Fitting a minibinder to an aromatic surface with charged borders

A binder at this site has to cover exposed aromatic rings while satisfying the charges and backbone polar groups around them. Burying a ring is generally favorable, but taking water away from a polar group is costly unless a new partner replaces it. The target is a bacterial transcription activator effector binding domain-containing protein.

Target sequence: MRDVFSEISLTTVEKFKFARYVIISPNPEDDVMGYMERWAKNSGLLHYPGYTPRMIGWDFPFVSEEQKEQYGLRGYVAAYIIPEEFEPACGGAELGYQETDHYAKITVTDPFSNPFEKITGAYGKIYEFAKERHIIARSYKDRICMEEVFIKDGVTYMDVYVPVDNG

The starting binder, a helical miniprotein of 85 residues: SEAEDENFEHMMNKILNMLRYMIYSTGSSNEEVLDYLVKQVLMMKPLFGEPKYFKELMDKIYKVLKAAGREDVFEELKKKVKEAQ

Predicted starting complex, target first:
Amino acid sequence: MRDVFSEISLTTVEKFKFARYVIISPNPEDDVMGYMERWAKNSGLLHYPGYTPRMIGWDFPFVSEEQKEQYGLRGYVAAYIIPEEFEPACGGAELGYQETDHYAKITVTDPFSNPFEKITGAYGKIYEFAKERHIIARSYKDRICMEEVFIKDGVTYMDVYVPVDNG
Amino acid sequence: SEAEDENFEHMMNKILNMLRYMIYSTGSSNEEVLDYLVKQVLMMKPLFGEPKYFKELMDKIYKVLKAAGREDVFEELKKKVKEAQ
């Protein structure tokens, strides 16, 4: 049986430029990932020399209780990590930077074959690790958790990054 | 602490988002929803041990379940969480 969760590592992710979009809808993950895939094609990103596409995502936290309870809405952000020199050929994504930060990282194998348990479980494992190690995990409003789906050798993975401070 | 409150809110919202997805997007059965919720509540208790966290998590789960017409799932959840203590 393949291990679902990697060991947890502490890592630094250096400052990066991104192009992102937010969708608030009943199914925002599919909606915004689809939107950003189309944007990547139209912007010229997929033809930038030497670029290997990297998309990250996270829950958009600014969805009101009214939107959630009365309208069934949720929010998700999808972003491509893009080269510093890349200039999109079209609009439709917000350009910005994520400053260098420190994370606890766990890798989930085949995350969509039981996503309700696996993805939520990944965060639980990181918080348990932080508690055991007396590391302060911070999912503060301006320090996002990042979810990165990728395929390696035909297998789907998700890296989950949770910001941490060294106590 | 502020960090603990923010981490709790983030985790609670992730659980609630998955619950809404199970109900409204996949139409998961009461049994599937109950199993998921029991696992999540029992995972959360040792991570966020102050009574206010358990109360808020259960209150928010109740609101989602009531809105979806699944109050019987919430009653079963209370029983199973109590039995596991």

Every structure and every effect on binding described here is computed by a predictive model, with nothing measured.

The binder's first helix lays M11 against target Y123 and Y127 and gathers M18, Y21 and M22 around target F116. On the same helix, K14 forms salt bridges with target D59 and E147. The second helix adds Y36, beside target F116, and L47, beside target Y127. Each candidate is made from the best design so far, called the working design, and compared with it.

The first candidate combines K60R and K63R, and the result is a predicted gain. In the binder's third helix, K60 has no steady partner and K63 only grazes target E69. The arginines form salt bridges, R60 with target E65 and R63 with target E69, although R60 also lies near the positive target K68. Arginine's longer reach and broad charged end probably suit these glutamates. Neither swap can be credited alone, and both enter the working design.

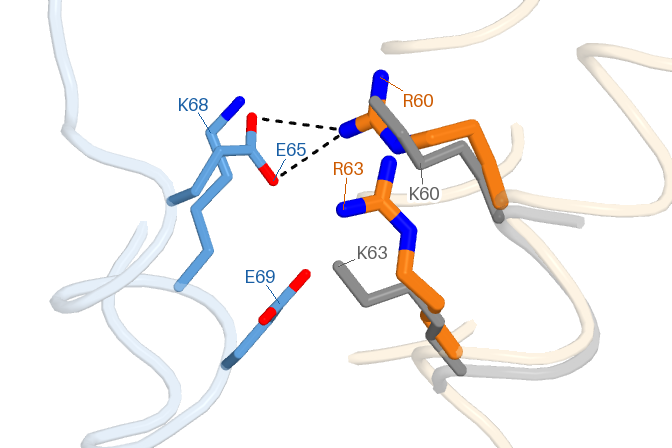
K60R and K63R beside target E65, K68 and E69, with old side chains in gray, new ones in orange and target residues in blue. Dashes in these pictures mark polar contacts in a single prediction; the description keeps to bonds found in a majority of the models.

S25K with Q40R gives a predicted loss. Binder S25, in the first helix, hydrogen-bonds to the backbone of target P26, whereas lysine merely brushes target N27. Binder Q40, in the second helix, hydrogen-bonds to target T120; arginine instead bonds to the backbone of target E117 and rests against E117 and T120. The longer side chains may fit these close polar contacts poorly, but either swap could be responsible. Both are dropped.

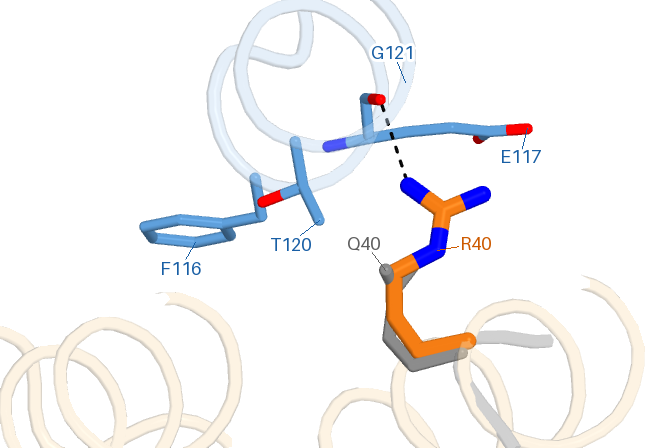
Q40R with target F116, E117, T120 and G121.

Next comes N17Q, a predicted loss. Both amides lie against target R74 from the first helix, so the local contact does not explain the result. Elsewhere, binder N7 stops packing against target A137, and binder Q40 loses its bond to target T120. The extra methylene may nudge the whole binder, and asparagine stays.

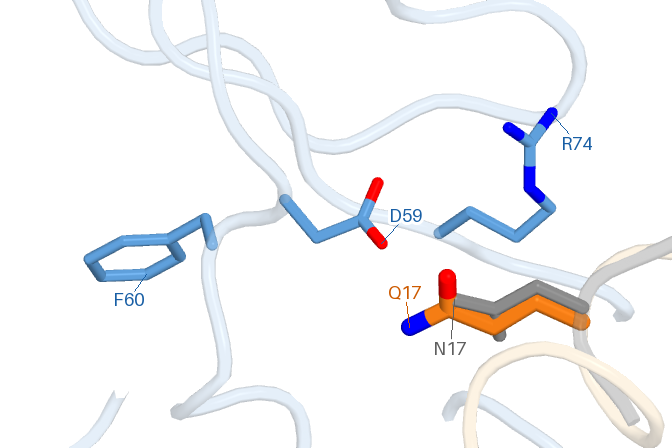
N17Q near target D59, F60 and R74.

P46K leaves predicted binding about the same. Late in the second helix, binder P46 makes a backbone hydrogen bond with target K131, while lysine has only a faint contact with target E128. That bond appears dispensable here, but with nothing gained, the working design keeps proline.

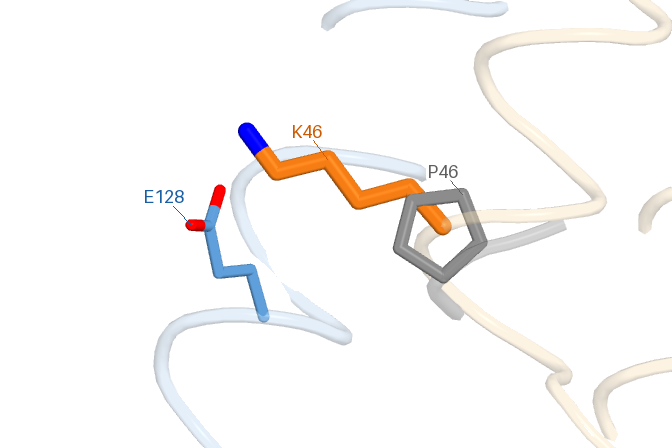
P46K beside target E128.

With A3P, the prediction is essentially unchanged. Near the start of the first helix, alanine touches target R138, and proline touches target I136 instead. Proline is often tolerated in a helix's first turn, and exchanging one small loop contact for another seems an even trade. The swap is not kept.

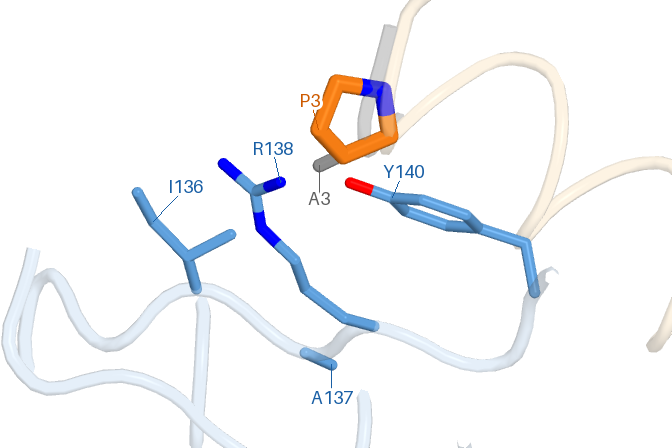
A3P with target I136, A137, R138 and Y140.

M11A produces neither a predicted gain nor a loss. Methionine lies against target Y123 and Y127, and alanine reaches only Y127. Binder N7 gives up some contacts, including its side-chain bond to target S139, while binder E4 gains a salt bridge with target K131 and binder E6 bonds to the backbone of target Y140. These changes may offset one another, or methionine's bulk may add little. M11 remains in the working design.

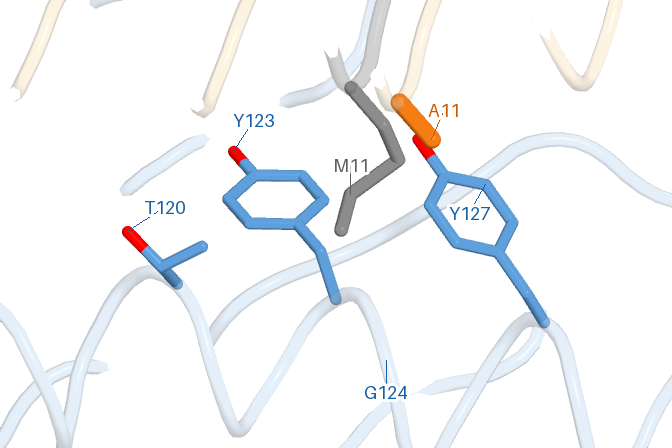
M11A facing target T120, Y123, G124 and Y127.

F48Q brings a large predicted loss. Binder F48 sits in the loop after the second helix and only skims target Y127 and K131, yet with glutamine the binder cannot be placed on the target with confidence. There are thus no reliable new contacts to interpret. The ring may support the binder's own fold in a way that a polar amide cannot, and it is retained.

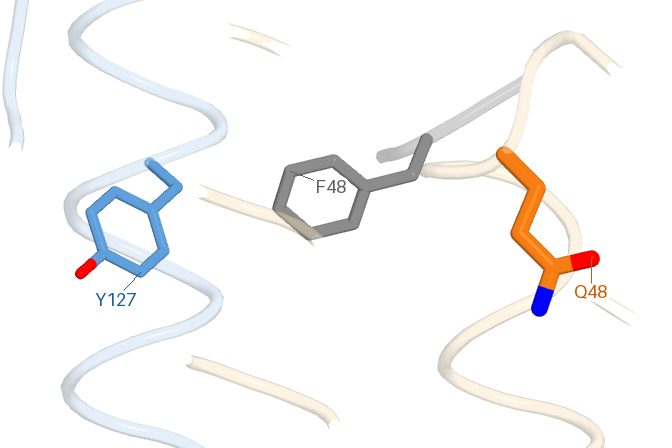
F48Q near target Y127.

At the same position, F48M also ends in a large predicted loss and is discarded. Methionine finds no lasting target contact. Hydrogen bonds from binder N7 to target S139 and from binder Q40 to target T120 disappear, despite some new packing along the first helix. Since both a polar and a nonpolar replacement do badly, the size and rigid shape of phenylalanine probably matter.

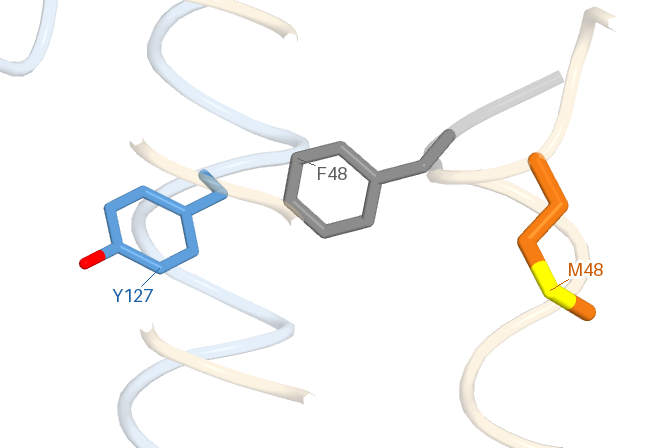
F48M near target Y127.

For M43S the outcome is a predicted loss. Binder M43, in the second helix, lightly touches target T120 and G121. Serine holds no steady contact, and the nearby bond from binder Q40 to target T120 is lost. A small polar residue may leave a gap here, and serine also favors helices less than methionine does. The working design is unchanged.

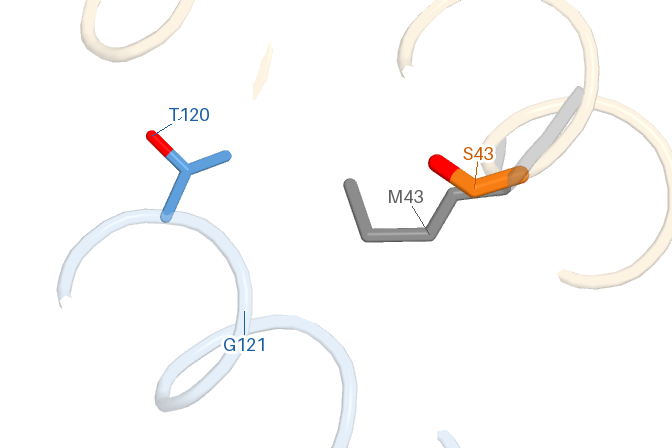
M43S opposite target T120 and G121.

The swap L47M leads to a predicted loss. Leucine spreads across target G124, Y127 and E128, while methionine keeps the first two and loses E128. Its backbone bond with target K131 survives, but that of binder P46 goes, as does the bond from binder Q40 to target T120. Branched leucine, which stays, probably seats better in the shallow space over the target's glycine.

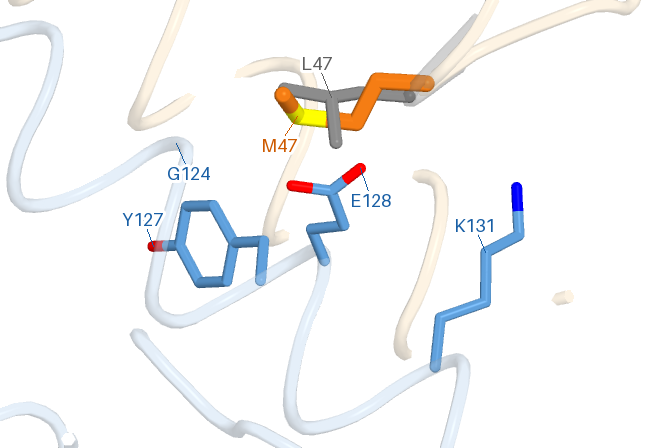
L47M with target G124, Y127, E128 and K131.

M11L yields a predicted gain. Leucine keeps the contact with target Y127 and exchanges Y123 for T120. Binder I15 and M43 now also settle against target T120, and binder K14 packs against target D59. Given that alanine roughly matches methionine, the likely advantage is shape more than size: leucine seems to let its neighbors close around the target helix. L11 joins the working design.

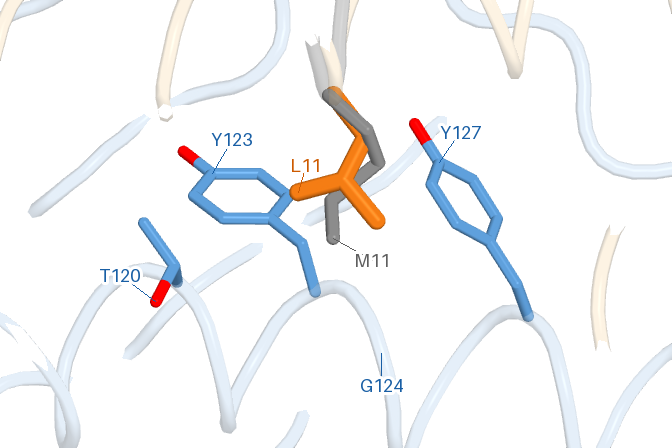
M11L facing target T120, Y123, G124 and Y127.

S25V makes no clear difference to predicted binding. Valine gives up serine's hydrogen bond to the backbone of target P26 and leans on target N27. Farther off, binder E6 and N7 gain hydrogen bonds to target Y140, while E6 loses a salt bridge with target R138. The trades appear to balance, and serine stays.

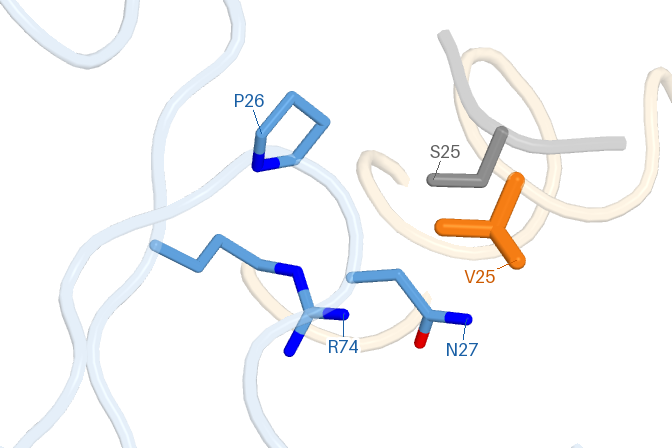
S25V with target P26, N27 and R74.

A predicted gain follows from Y36F. Both rings rest against target F116 from the second helix, and no new contact appears; binder K14 and Y21 even lose some packing, against target T120 and R74 respectively. The contacts therefore do not explain the gain. One possibility is that removing the hydroxyl avoids the cost of partly burying a polar group. F36 is carried forward.

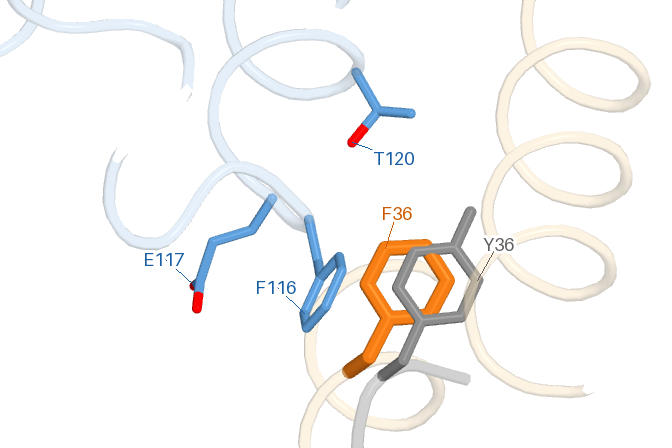
Y36F beside target F116, E117 and T120.

N7Q registers as a predicted loss. From the first helix, asparagine hydrogen-bonds to the backbone of target A137 and S139 and to the S139 side chain. Glutamine lies against target Y127, I136 and Y140 but makes none of those bonds, and new polar contacts from binder E4 and E6 do not make up the difference. Hydrogen bonds demand precise distances, so the longer amide probably overshoots. N7 is kept.

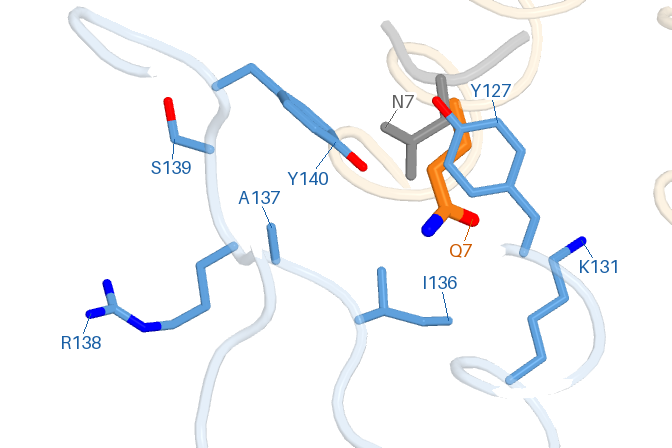
N7Q with target Y127, K131 and the loop from I136 to Y140.

Pairing E6D with L47Q causes a large predicted loss. In the first helix, binder E6 rests on target Y140, which the shorter aspartate hardly reaches. Binder Q47 touches target E128 and bonds to its backbone, but abandons leucine's packing against G124 and Y127. Losing that nonpolar cover is a plausible cause, in line with L47M, though the two swaps are not separated. Neither is adopted.

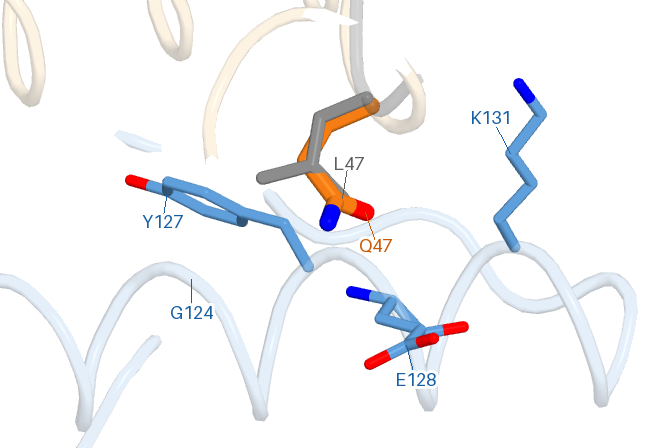
L47Q with target G124, Y127, E128 and K131.

Together, A3P and S25V come out level with the working design in the prediction. Proline keeps alanine's contact with target R138, and valine packs against target N27, where serine now only grazes P26 and N27. Binder N7 loses its bond to the backbone of target S139 and gains one to Y140. Two individually neutral swaps show no benefit in combination, and both are set aside.

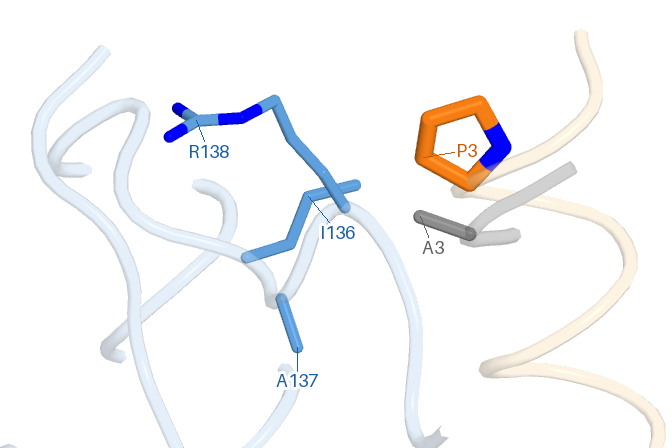
A3P, from the paired candidate, with target I136, A137 and R138.

A3P alone, now on a design carrying L11 and F36, again has no appreciable predicted effect. Proline touches target I136 as well as the R138 that alanine reaches. An added contact at the rim seems to count for little, so alanine remains.

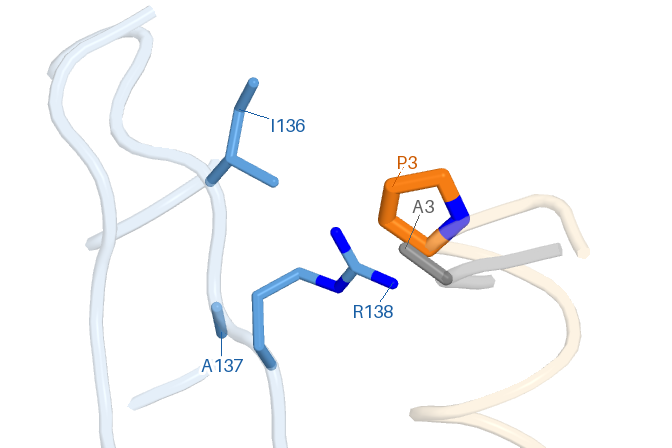
A3P beside target I136, A137 and R138.

T26V leaves the prediction about where it is. In the first helix, threonine just brushes target F116, and the similarly shaped valine packs against it. A methyl in place of a hydroxyl ought to suit an aromatic neighbor, but any benefit is apparently too small to show, and the swap is not taken.

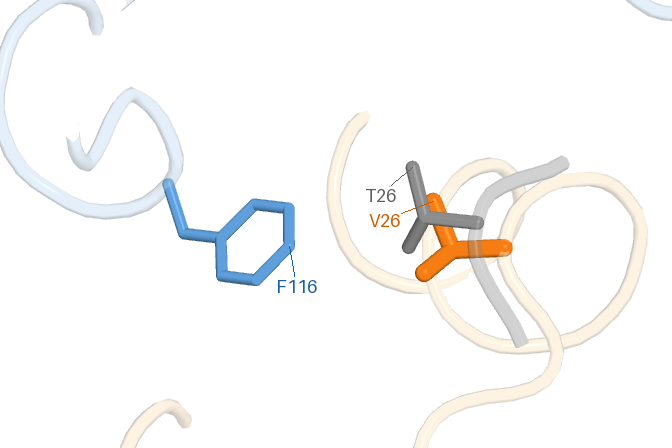
T26V beside target F116.

The best design overall carries M11L, Y36F, K60R and K63R. It represents a large predicted gain over the start, and its interface is modelled with confidence.

Final sequence: SEAEDENFEHLMNKILNMLRYMIYSTGSSNEEVLDFLVKQVLMMKPLFGEPKYFKELMDRIYRVLKAAGREDVFEELKKKVKEAQ

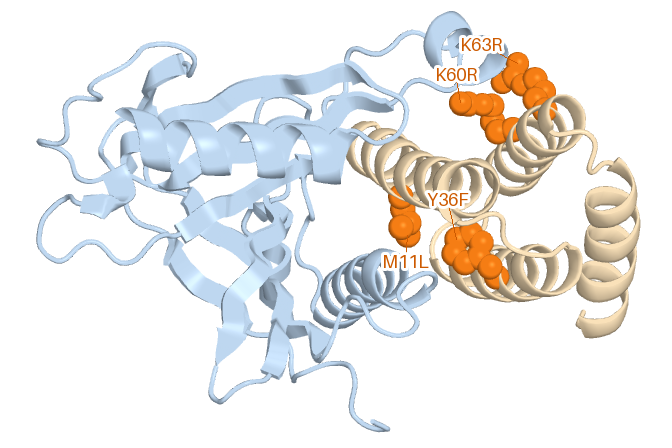
The whole final complex, with the target in pale blue, the binder in pale orange and the side chains changed by M11L, Y36F, K60R and K63R as orange spheres.

The predictions favor a binder with closely fitted nonpolar side chains along the target stretch from F116 to E128. Binder M18, Y21, M22 and F36 surround target F116, with phenylalanine preferred to tyrosine at 36. Binder L11, I15 and M43 cover target T120, and leucine at 47 lies over target G124 and Y127. Binder position 48 does best with phenylalanine, despite its modest contact with the target.

Around that center, they favor polar groups of suitable reach: asparagine at binder position 7 for the target loop at A137 and S139, asparagine at 17 near target D59 and R74, and arginines at 60 and 63, tested as a pair, for target E65 and E69. The modelled interface also retains hydrogen bonds from binder H10 to target Y127 and binder Q40 to target T120, and salt bridges from binder K14 to target D59 and E147 and binder K39 to target E117.

Binder positions 3, 26 and 46 tolerate the swaps tried, and 25 accepts valine. The predictions argue against lengthening either asparagine, placing long positive side chains at 25 and 40 together, putting polar residues at 43, 47 or 48, and treating methionine as a stand-in for L47 or F48.